Scientist: The target is a PIN domain-containing protein from Clostridium: MTYNGKYDCLILDADIYYKLVQFEDINAFVKIIDNITDKAYIHEYVYKEEILTKREQLEQLIAVKKLEILYPRNILDKIGYSVYKDSFKILCEEYIGLENLCKRHGHLGEVYSLAIAKALSITIFMSDEGGLKPIIKRLLNTGINDINMFRLKNIIHWIRHNPECDITRREAKKIFCYTCSKGNIKNRKRCFDDIWKI

The starting nanobody, numbered sequentially, is: QVQLVESGGGLVQPGGSLRLSCVDSRSISDILVENWYRQAPGKERELVAALLFNGRAAYADSVKGRFTISRDNAKNTVYLQMRDLKPEDTAVYYCNLLMFGGSGNNPWGQGTQVTVSS

Structure prediction before any mutation:
């Protein structure tokens, strides 16, 4: 927690970005993220390769400095870059695996984000990928500058208890359920209701 | 961007062997994965073999035990050794790289034709 009850910084993935800008403007993103953290980052790979739509909103957020792109070669010194590369490689070996790397599926944005977070001592990764928590604990966390996940349920809980952010229950539910498959939507709505009751 | 040049294709009889080569025009130290793909007429491009930076390799089931991927770092060359070739191996073969820290868009080269016919 920061001095004002905000985190100093966090890095977020593409899925969180899409959920927060689904309303065709940047208002929900700003209302939520600006009150959770002083600085929000995305990795260059996420910017270039994973956020392929809603680019106008993305450029607006960057222009007003509500979101900043991390370019690893520009921000890391030699030692930091070595930590970044080593962290990336161990996650590739232990989490993604060769077959998934070959298909260029899945987790590259998450792995790039975690690797640069390790190198820059960014302790908050905003992502809804639940399988990452034990991976981060086992492979990256040492007890110093540990990376903690800030998941979508944490965002919904935060919205519920910070009415000044001016996000309605209906909007929060849309954020939580965005792109949920038909097979999962009933359970997702129930999970939202449980989070919101608290 | 990165330009890859494939060679070593040709016409062979069933049961024959070929070794494909892929030369990168630049020395690239940040390679994560080196891949061979193939595309038969009227079919989609498919992964054939992959080599991870730590030396682990994976193969499509259709070629496992017959094909071997390897790299010669001194020559910046990745190889696909193909043995016991079958008519269904007929395709244009392409190499491709996944780079650490690089752009996700690597152009495909022209490939090298492999034809297995009696």

Colleague: Every structure and binding effect here is computed, and none is measured.

Scientist: Do D30R and G104P make this binder stickier?

Colleague: No, it is predicted to be far less sticky. Binder D30 originally forms a salt bridge with target K85, while G104 in CDR3 only grazes the target. The mutant has no reliable pose. Arginine may repel the lysine, or proline may distort the loop.

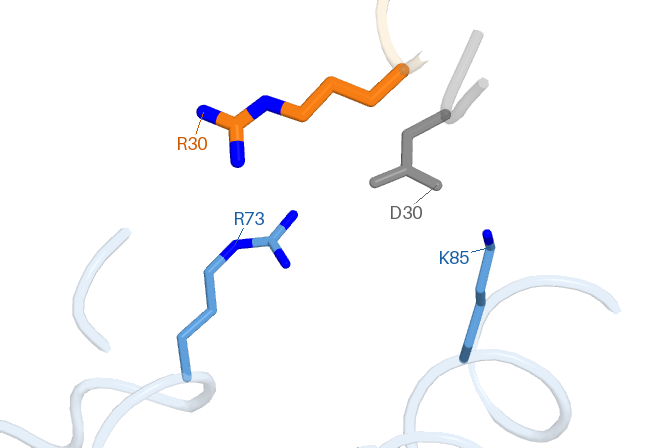
D30R near target R73 and K85, overlaid on the earlier pose, with the old side chain gray, the new one orange and target residues blue. Only one of the repeated predictions is pictured each time, with dashes for its possible hydrogen bonds; only those that persist from model to model count as bonds in the text.

Scientist: Say whether S103Y raises binding.

Colleague: It does, in the prediction, making this the best design so far. The CDR3 serine hardly reaches target E49, whereas tyrosine lies against target H43, E44, Y45, E49 and Y112. The ring probably covers surface that serine leaves unused.

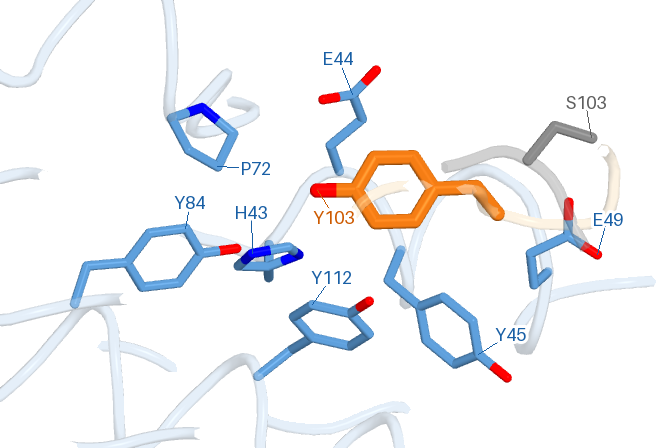
S103Y with target H43, E44, Y45, E49 and Y112.

Scientist: After D30N and L98R, does the binder attach better?

Colleague: No, it is expected to attach far less well. The salt bridge to target K85 becomes a hydrogen bond. In CDR3, arginine replaces leucine's contact on target L101 with hydrogen bonds to the L101 and K103 backbone, and touches target L108. Losing the charge pair could be costly, as could placing a charge among leucines.

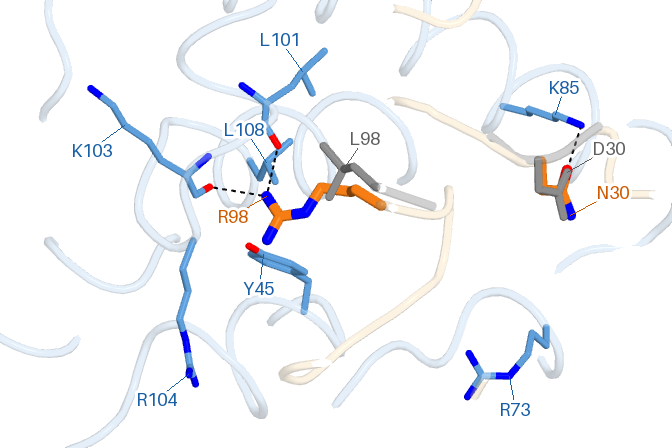
D30N and L98R with target K85, L101, K103 and L108.

Scientist: Are A58W and G101M gain-of-affinity swaps?

Colleague: Yes, together they improve predicted affinity, and both are kept. In CDR2, tryptophan extends alanine's contact with target L98 to E99 and K103. In CDR3, methionine retains the backbone hydrogen bond to target Y112 and adds packing against P72, R73 and Y84. Both plausibly fill vacant space. Binder Y103 also gains a hydrogen bond to target E44.

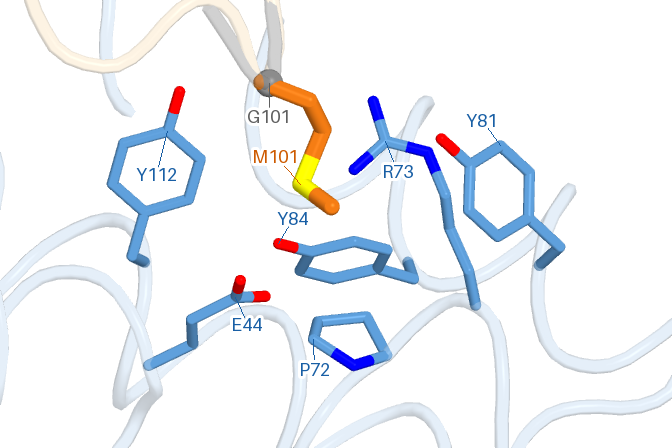
G101M with target P72, R73, Y84 and Y112.

Scientist: Do F53W and W58A make it stickier?

Colleague: No, the modelled binder is much less sticky. Binder W53 adds target C92 and E93 to phenylalanine's contact with K89, but alanine at 58 gives up target E99 and K103. That lost coverage may outweigh the gain, or the bigger ring at 53 may fit poorly.

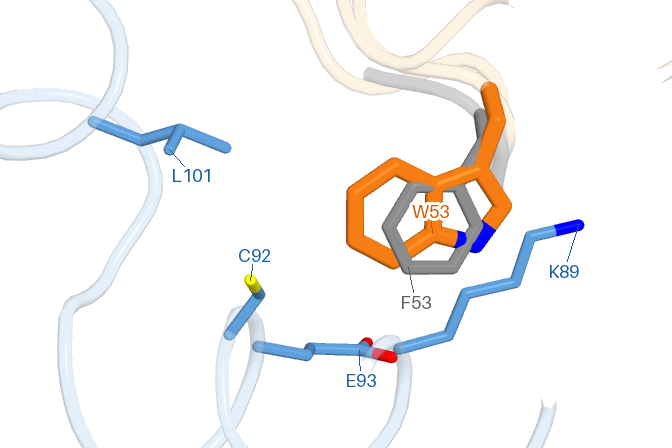
F53W with target K89, C92 and E93.

Scientist: Say whether L98Q with M99F raises binding.

Colleague: It doesn't; predicted binding falls sharply. Glutamine only brushes target L101, where leucine rests against it, and binder 99 goes from grazing target Y112 to no stable contact. Hydrogen bonds to target E93, Y112 and E44 also disappear, suggesting a wider disturbance that I can't assign to either swap.

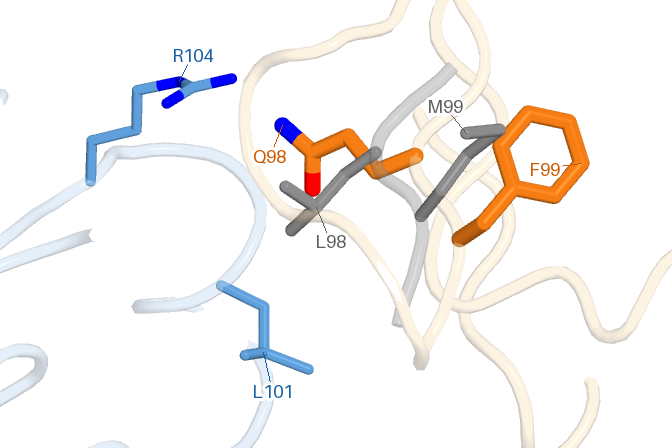
L98Q and M99F with target L101 and R104, the old binder overlaid on the new pose.

Scientist: Does it attach better with A50G, R56L, G102I and Y103V?

Colleague: No, it is predicted to attach less well. In CDR2, glycine loosens the contact with target C102, while leucine, unlike arginine, settles against target L98. Binder 102 stays peripheral. Valine at 103 gains a backbone hydrogen bond to target K48, but loses H43, E49 and the hydrogen bond to E44. Losing the ring is one plausible cause.

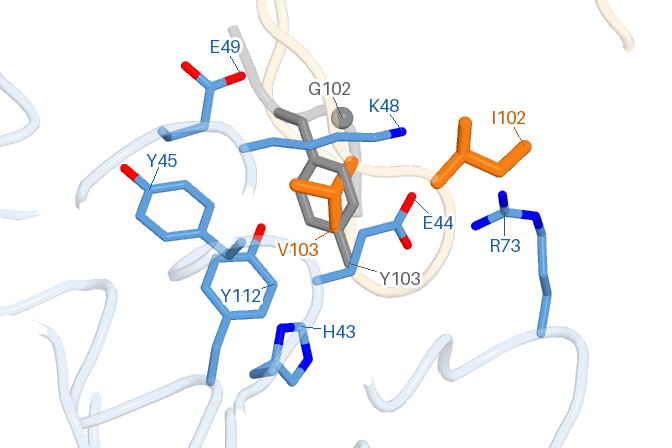
Y103V and G102I with target H43, E44, Y45, K48, R73 and Y112.

Scientist: Is the combination of S29D, L32V, N54S and L98F a gain in affinity?

Colleague: Yes, computed affinity improves, giving the best design so far. In CDR1, position 29 goes from skimming target K85 to a backbone hydrogen bond with K89, and valine keeps target F88 while trading K89 for C92. Serine preserves asparagine's hydrogen bond to target E93, which also gains a salt bridge from binder R56. Phenylalanine reaches beyond target L101 to F88 and L108. That hydrophobic patch should suit a ring, but no swap is isolated.

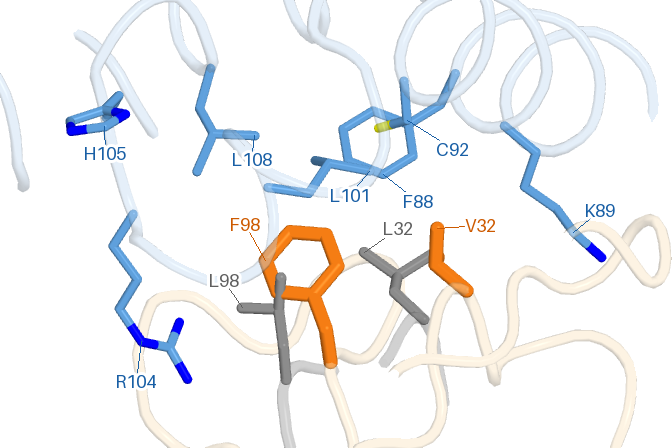
L98F and L32V with target F88, K89, C92, L101 and L108.

Scientist: Do Y103F and N106D make it stickier?

Colleague: No, it is predicted to be about equally sticky, so neither is kept. Phenylalanine loses the hydrogen bond to target E44 but still lies against E44, Y45 and Y112. Binder 106 has no lasting contact either way. The ring may matter more than its hydroxyl, though salt bridges also shift: binder D29 gains them with target K85 and K89, while R56 loses its link to E93.

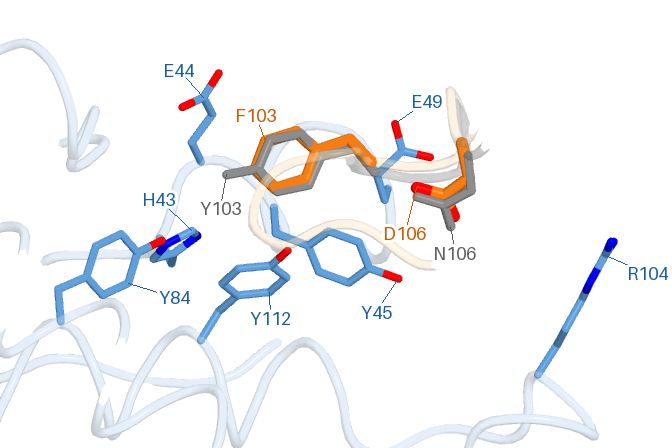
Y103F and N106D with target E44, Y45, R104 and Y112.

Scientist: Say whether N96Y with F98Q raises binding.

Colleague: It doesn't; predicted binding is flat, and the best design so far stands. Glutamine trades the ring's hydrophobic contacts for a hydrogen bond to the target L101 backbone. Binder 96, previously without steady contact, now leans on target R104, perhaps compensating. So glutamine at 98 is tolerable in some settings.

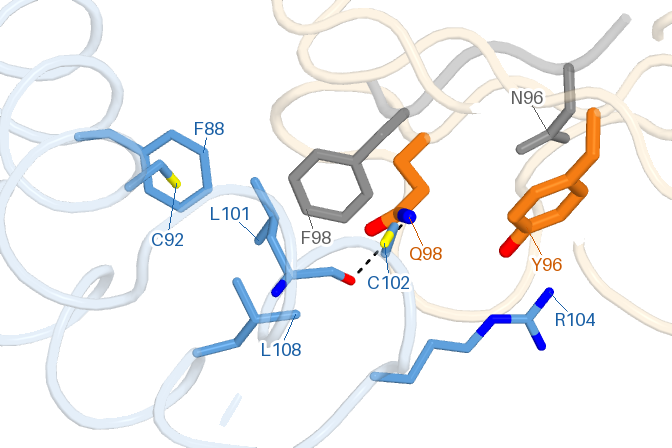
F98Q and N96Y with target F88, L101, R104 and L108.

Scientist: After V33S and L52S, does it attach better?

Colleague: Yes, it is expected to attach better, and both swaps carry forward. Binder 33 largely withdraws from target L98 and L101. Serine at 52 keeps leucine's contacts with target E93 and L98 and adds a hydrogen bond to E93. A hydroxyl plausibly suits that carboxylate better. Binder F53 also reaches target I90, and F98 reaches C102.

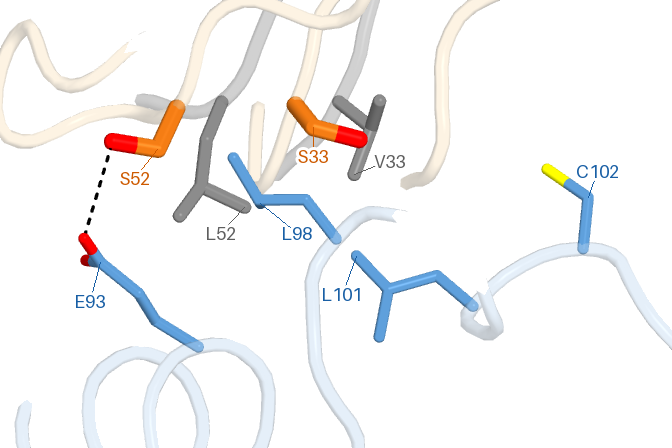
L52S and V33S with target E93, L98 and L101.

Scientist: Are I28H and A50Y gain-of-affinity swaps?

Colleague: No, the pair reduces predicted affinity. Binder 28 loses its faint contact with target K89. Tyrosine at 50 adds target E99 to alanine's contact with L98, but binder S52 and W58 both come off that leucine, which suggests crowding.

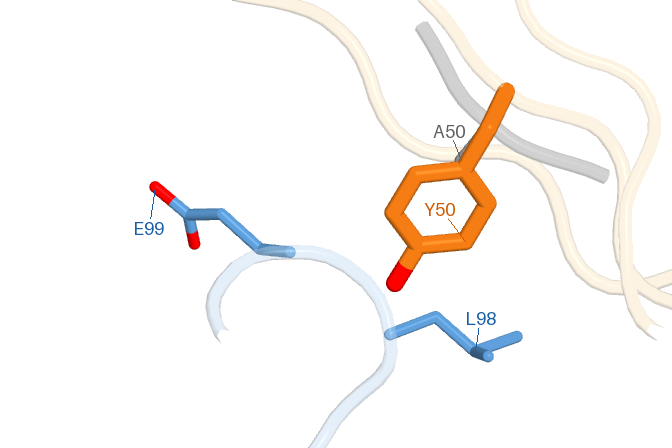
A50Y with target L98 and E99.

Scientist: Does S54P make it stickier?

Colleague: No, less sticky in the prediction. Proline cannot donate serine's hydrogen bond to target E93, and neighboring binder F53 loses target K89, I90 and E93. The swap probably both removes an anchor and reshapes CDR2.

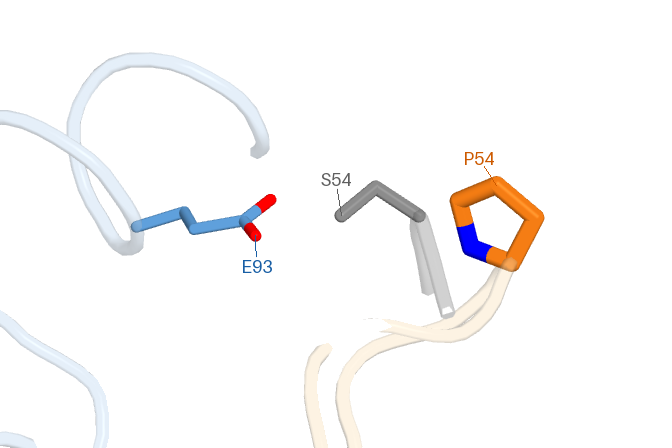
S54P with target E93.

Scientist: Say whether I31T with R56S raises binding.

Colleague: It doesn't; it lowers predicted binding. Binder 31 just skims target K89 either way. At 56, salt bridges to target E93 and E94 give way to a hydrogen bond with E93. Losing the positive charge beside these acids is the likelier cause.

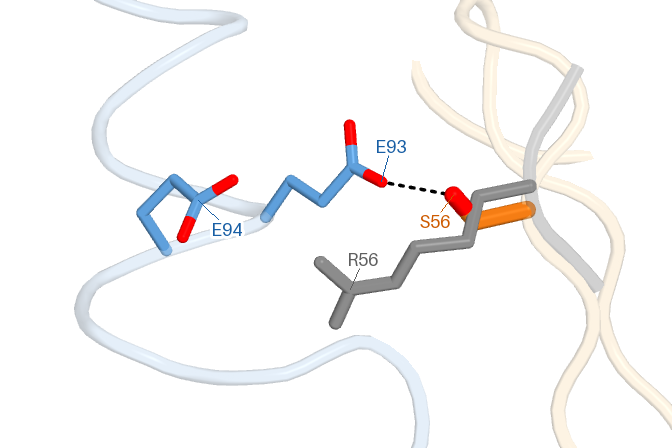
R56S with target E93 and E94.

Scientist: Does it attach better with I31M and F100W?

Colleague: No, far less well in the model. Binder 31 remains marginal. Tryptophan keeps phenylalanine's contacts with target Y81, Y84, K85 and F88 and adds a backbone hydrogen bond to Y112. However, binder D30 loses its salt bridge to target K85, and M101 loses target P72. The larger ring may displace its neighbors.

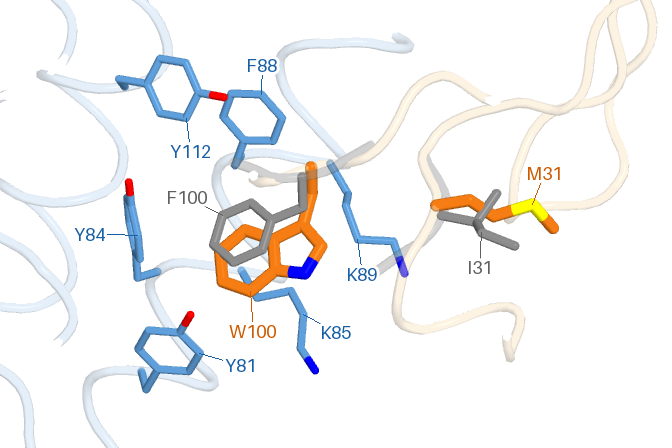
F100W and I31M with target Y81, Y84, K85, F88, K89 and Y112.

Scientist: Are A50L and M101I gain-of-affinity swaps?

Colleague: No, predicted affinity drops steeply. Leucine at 50 adds target L101 to its contact with L98. Isoleucine only grazes target Y81, surrendering methionine's hold on P72, R73 and Y84 and its backbone hydrogen bond to Y112. A shorter, branched chain probably fits that site poorly, though bulk at 50 may contribute.

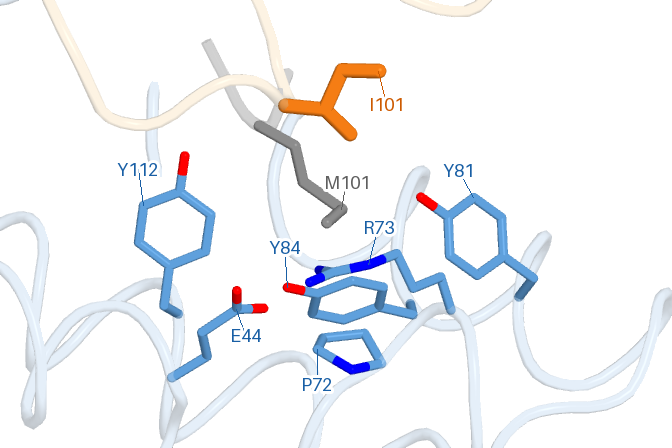
M101I with target P72, R73, Y81, Y84 and Y112.

Scientist: Do W58E and G102E make it stickier?

Colleague: No, it is predicted to be less sticky. Glutamate at 58 keeps target L98 but loses E99, whose like charge may repel it. Binder 102 hardly meets target Y112 before or after.

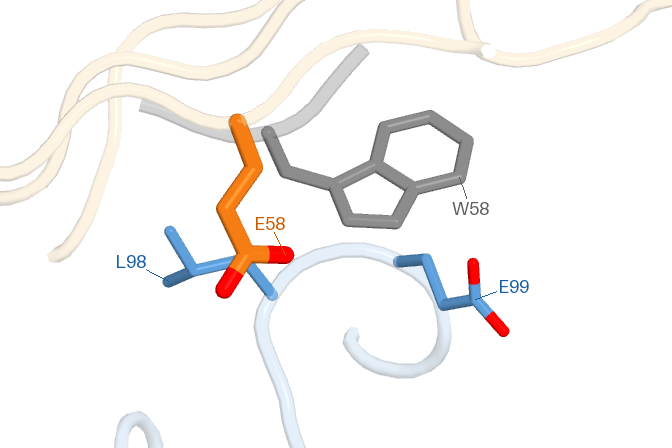
W58E with target L98 and E99.

Scientist: Which design is best overall?

Colleague: The one combining S29D, L32V, V33S, L52S, N54S, A58W, L98F, G101M and S103Y. It has a confidently modelled interface and is predicted to bind far better than the start: QVQLVESGGGLVQPGGSLRLSCVDSRSIDDIVSENWYRQAPGKERELVAALSFSGRAWYADSVKGRFTISRDNAKNTVYLQMRDLKPEDTAVYYCNLFMFMGYGNNPWGQGTQVTVSS

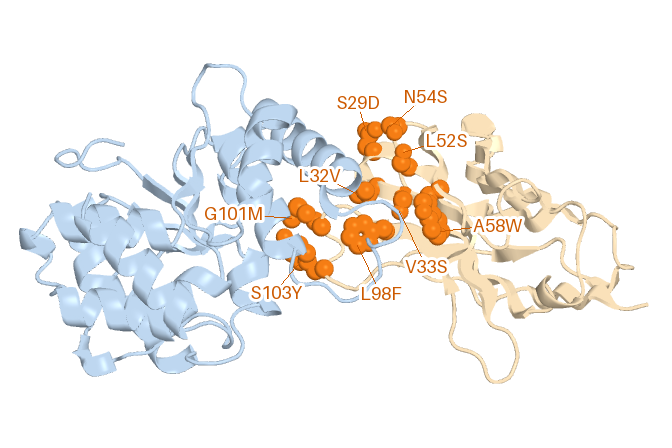
The final complex, with the target pale blue, the binder pale orange and side chains that differ from the start as orange spheres.

Scientist: What does this target want from a binder?

Colleague: The predictions favor aromatic and hydrophobic side chains in CDR3. Binder F100 sits against target Y81, Y84, K85 and F88, flexible M101 reaches target P72 and R73, and a ring at 103 covers target E44, Y45 and Y112. Phenylalanine at 98 suits target F88, L101 and L108, though glutamine alongside binder Y96 does about as well.

They also favor complementary polar groups: binder D30 for target K85, and hydrogen-bond donors at 52 and 54 plus R56 for the acidic target E93 and E94. Nearby, binder F53 covers target K89 and I90, while A50 and W58 meet target L98.

They argue against proline at binder 54. With less certainty, since these swaps come in combinations, they disfavor losing the charges at 30 or 56, replacing A50, enlarging the rings at 53 or 100, shrinking W58, and putting arginine at 98 or isoleucine at 101.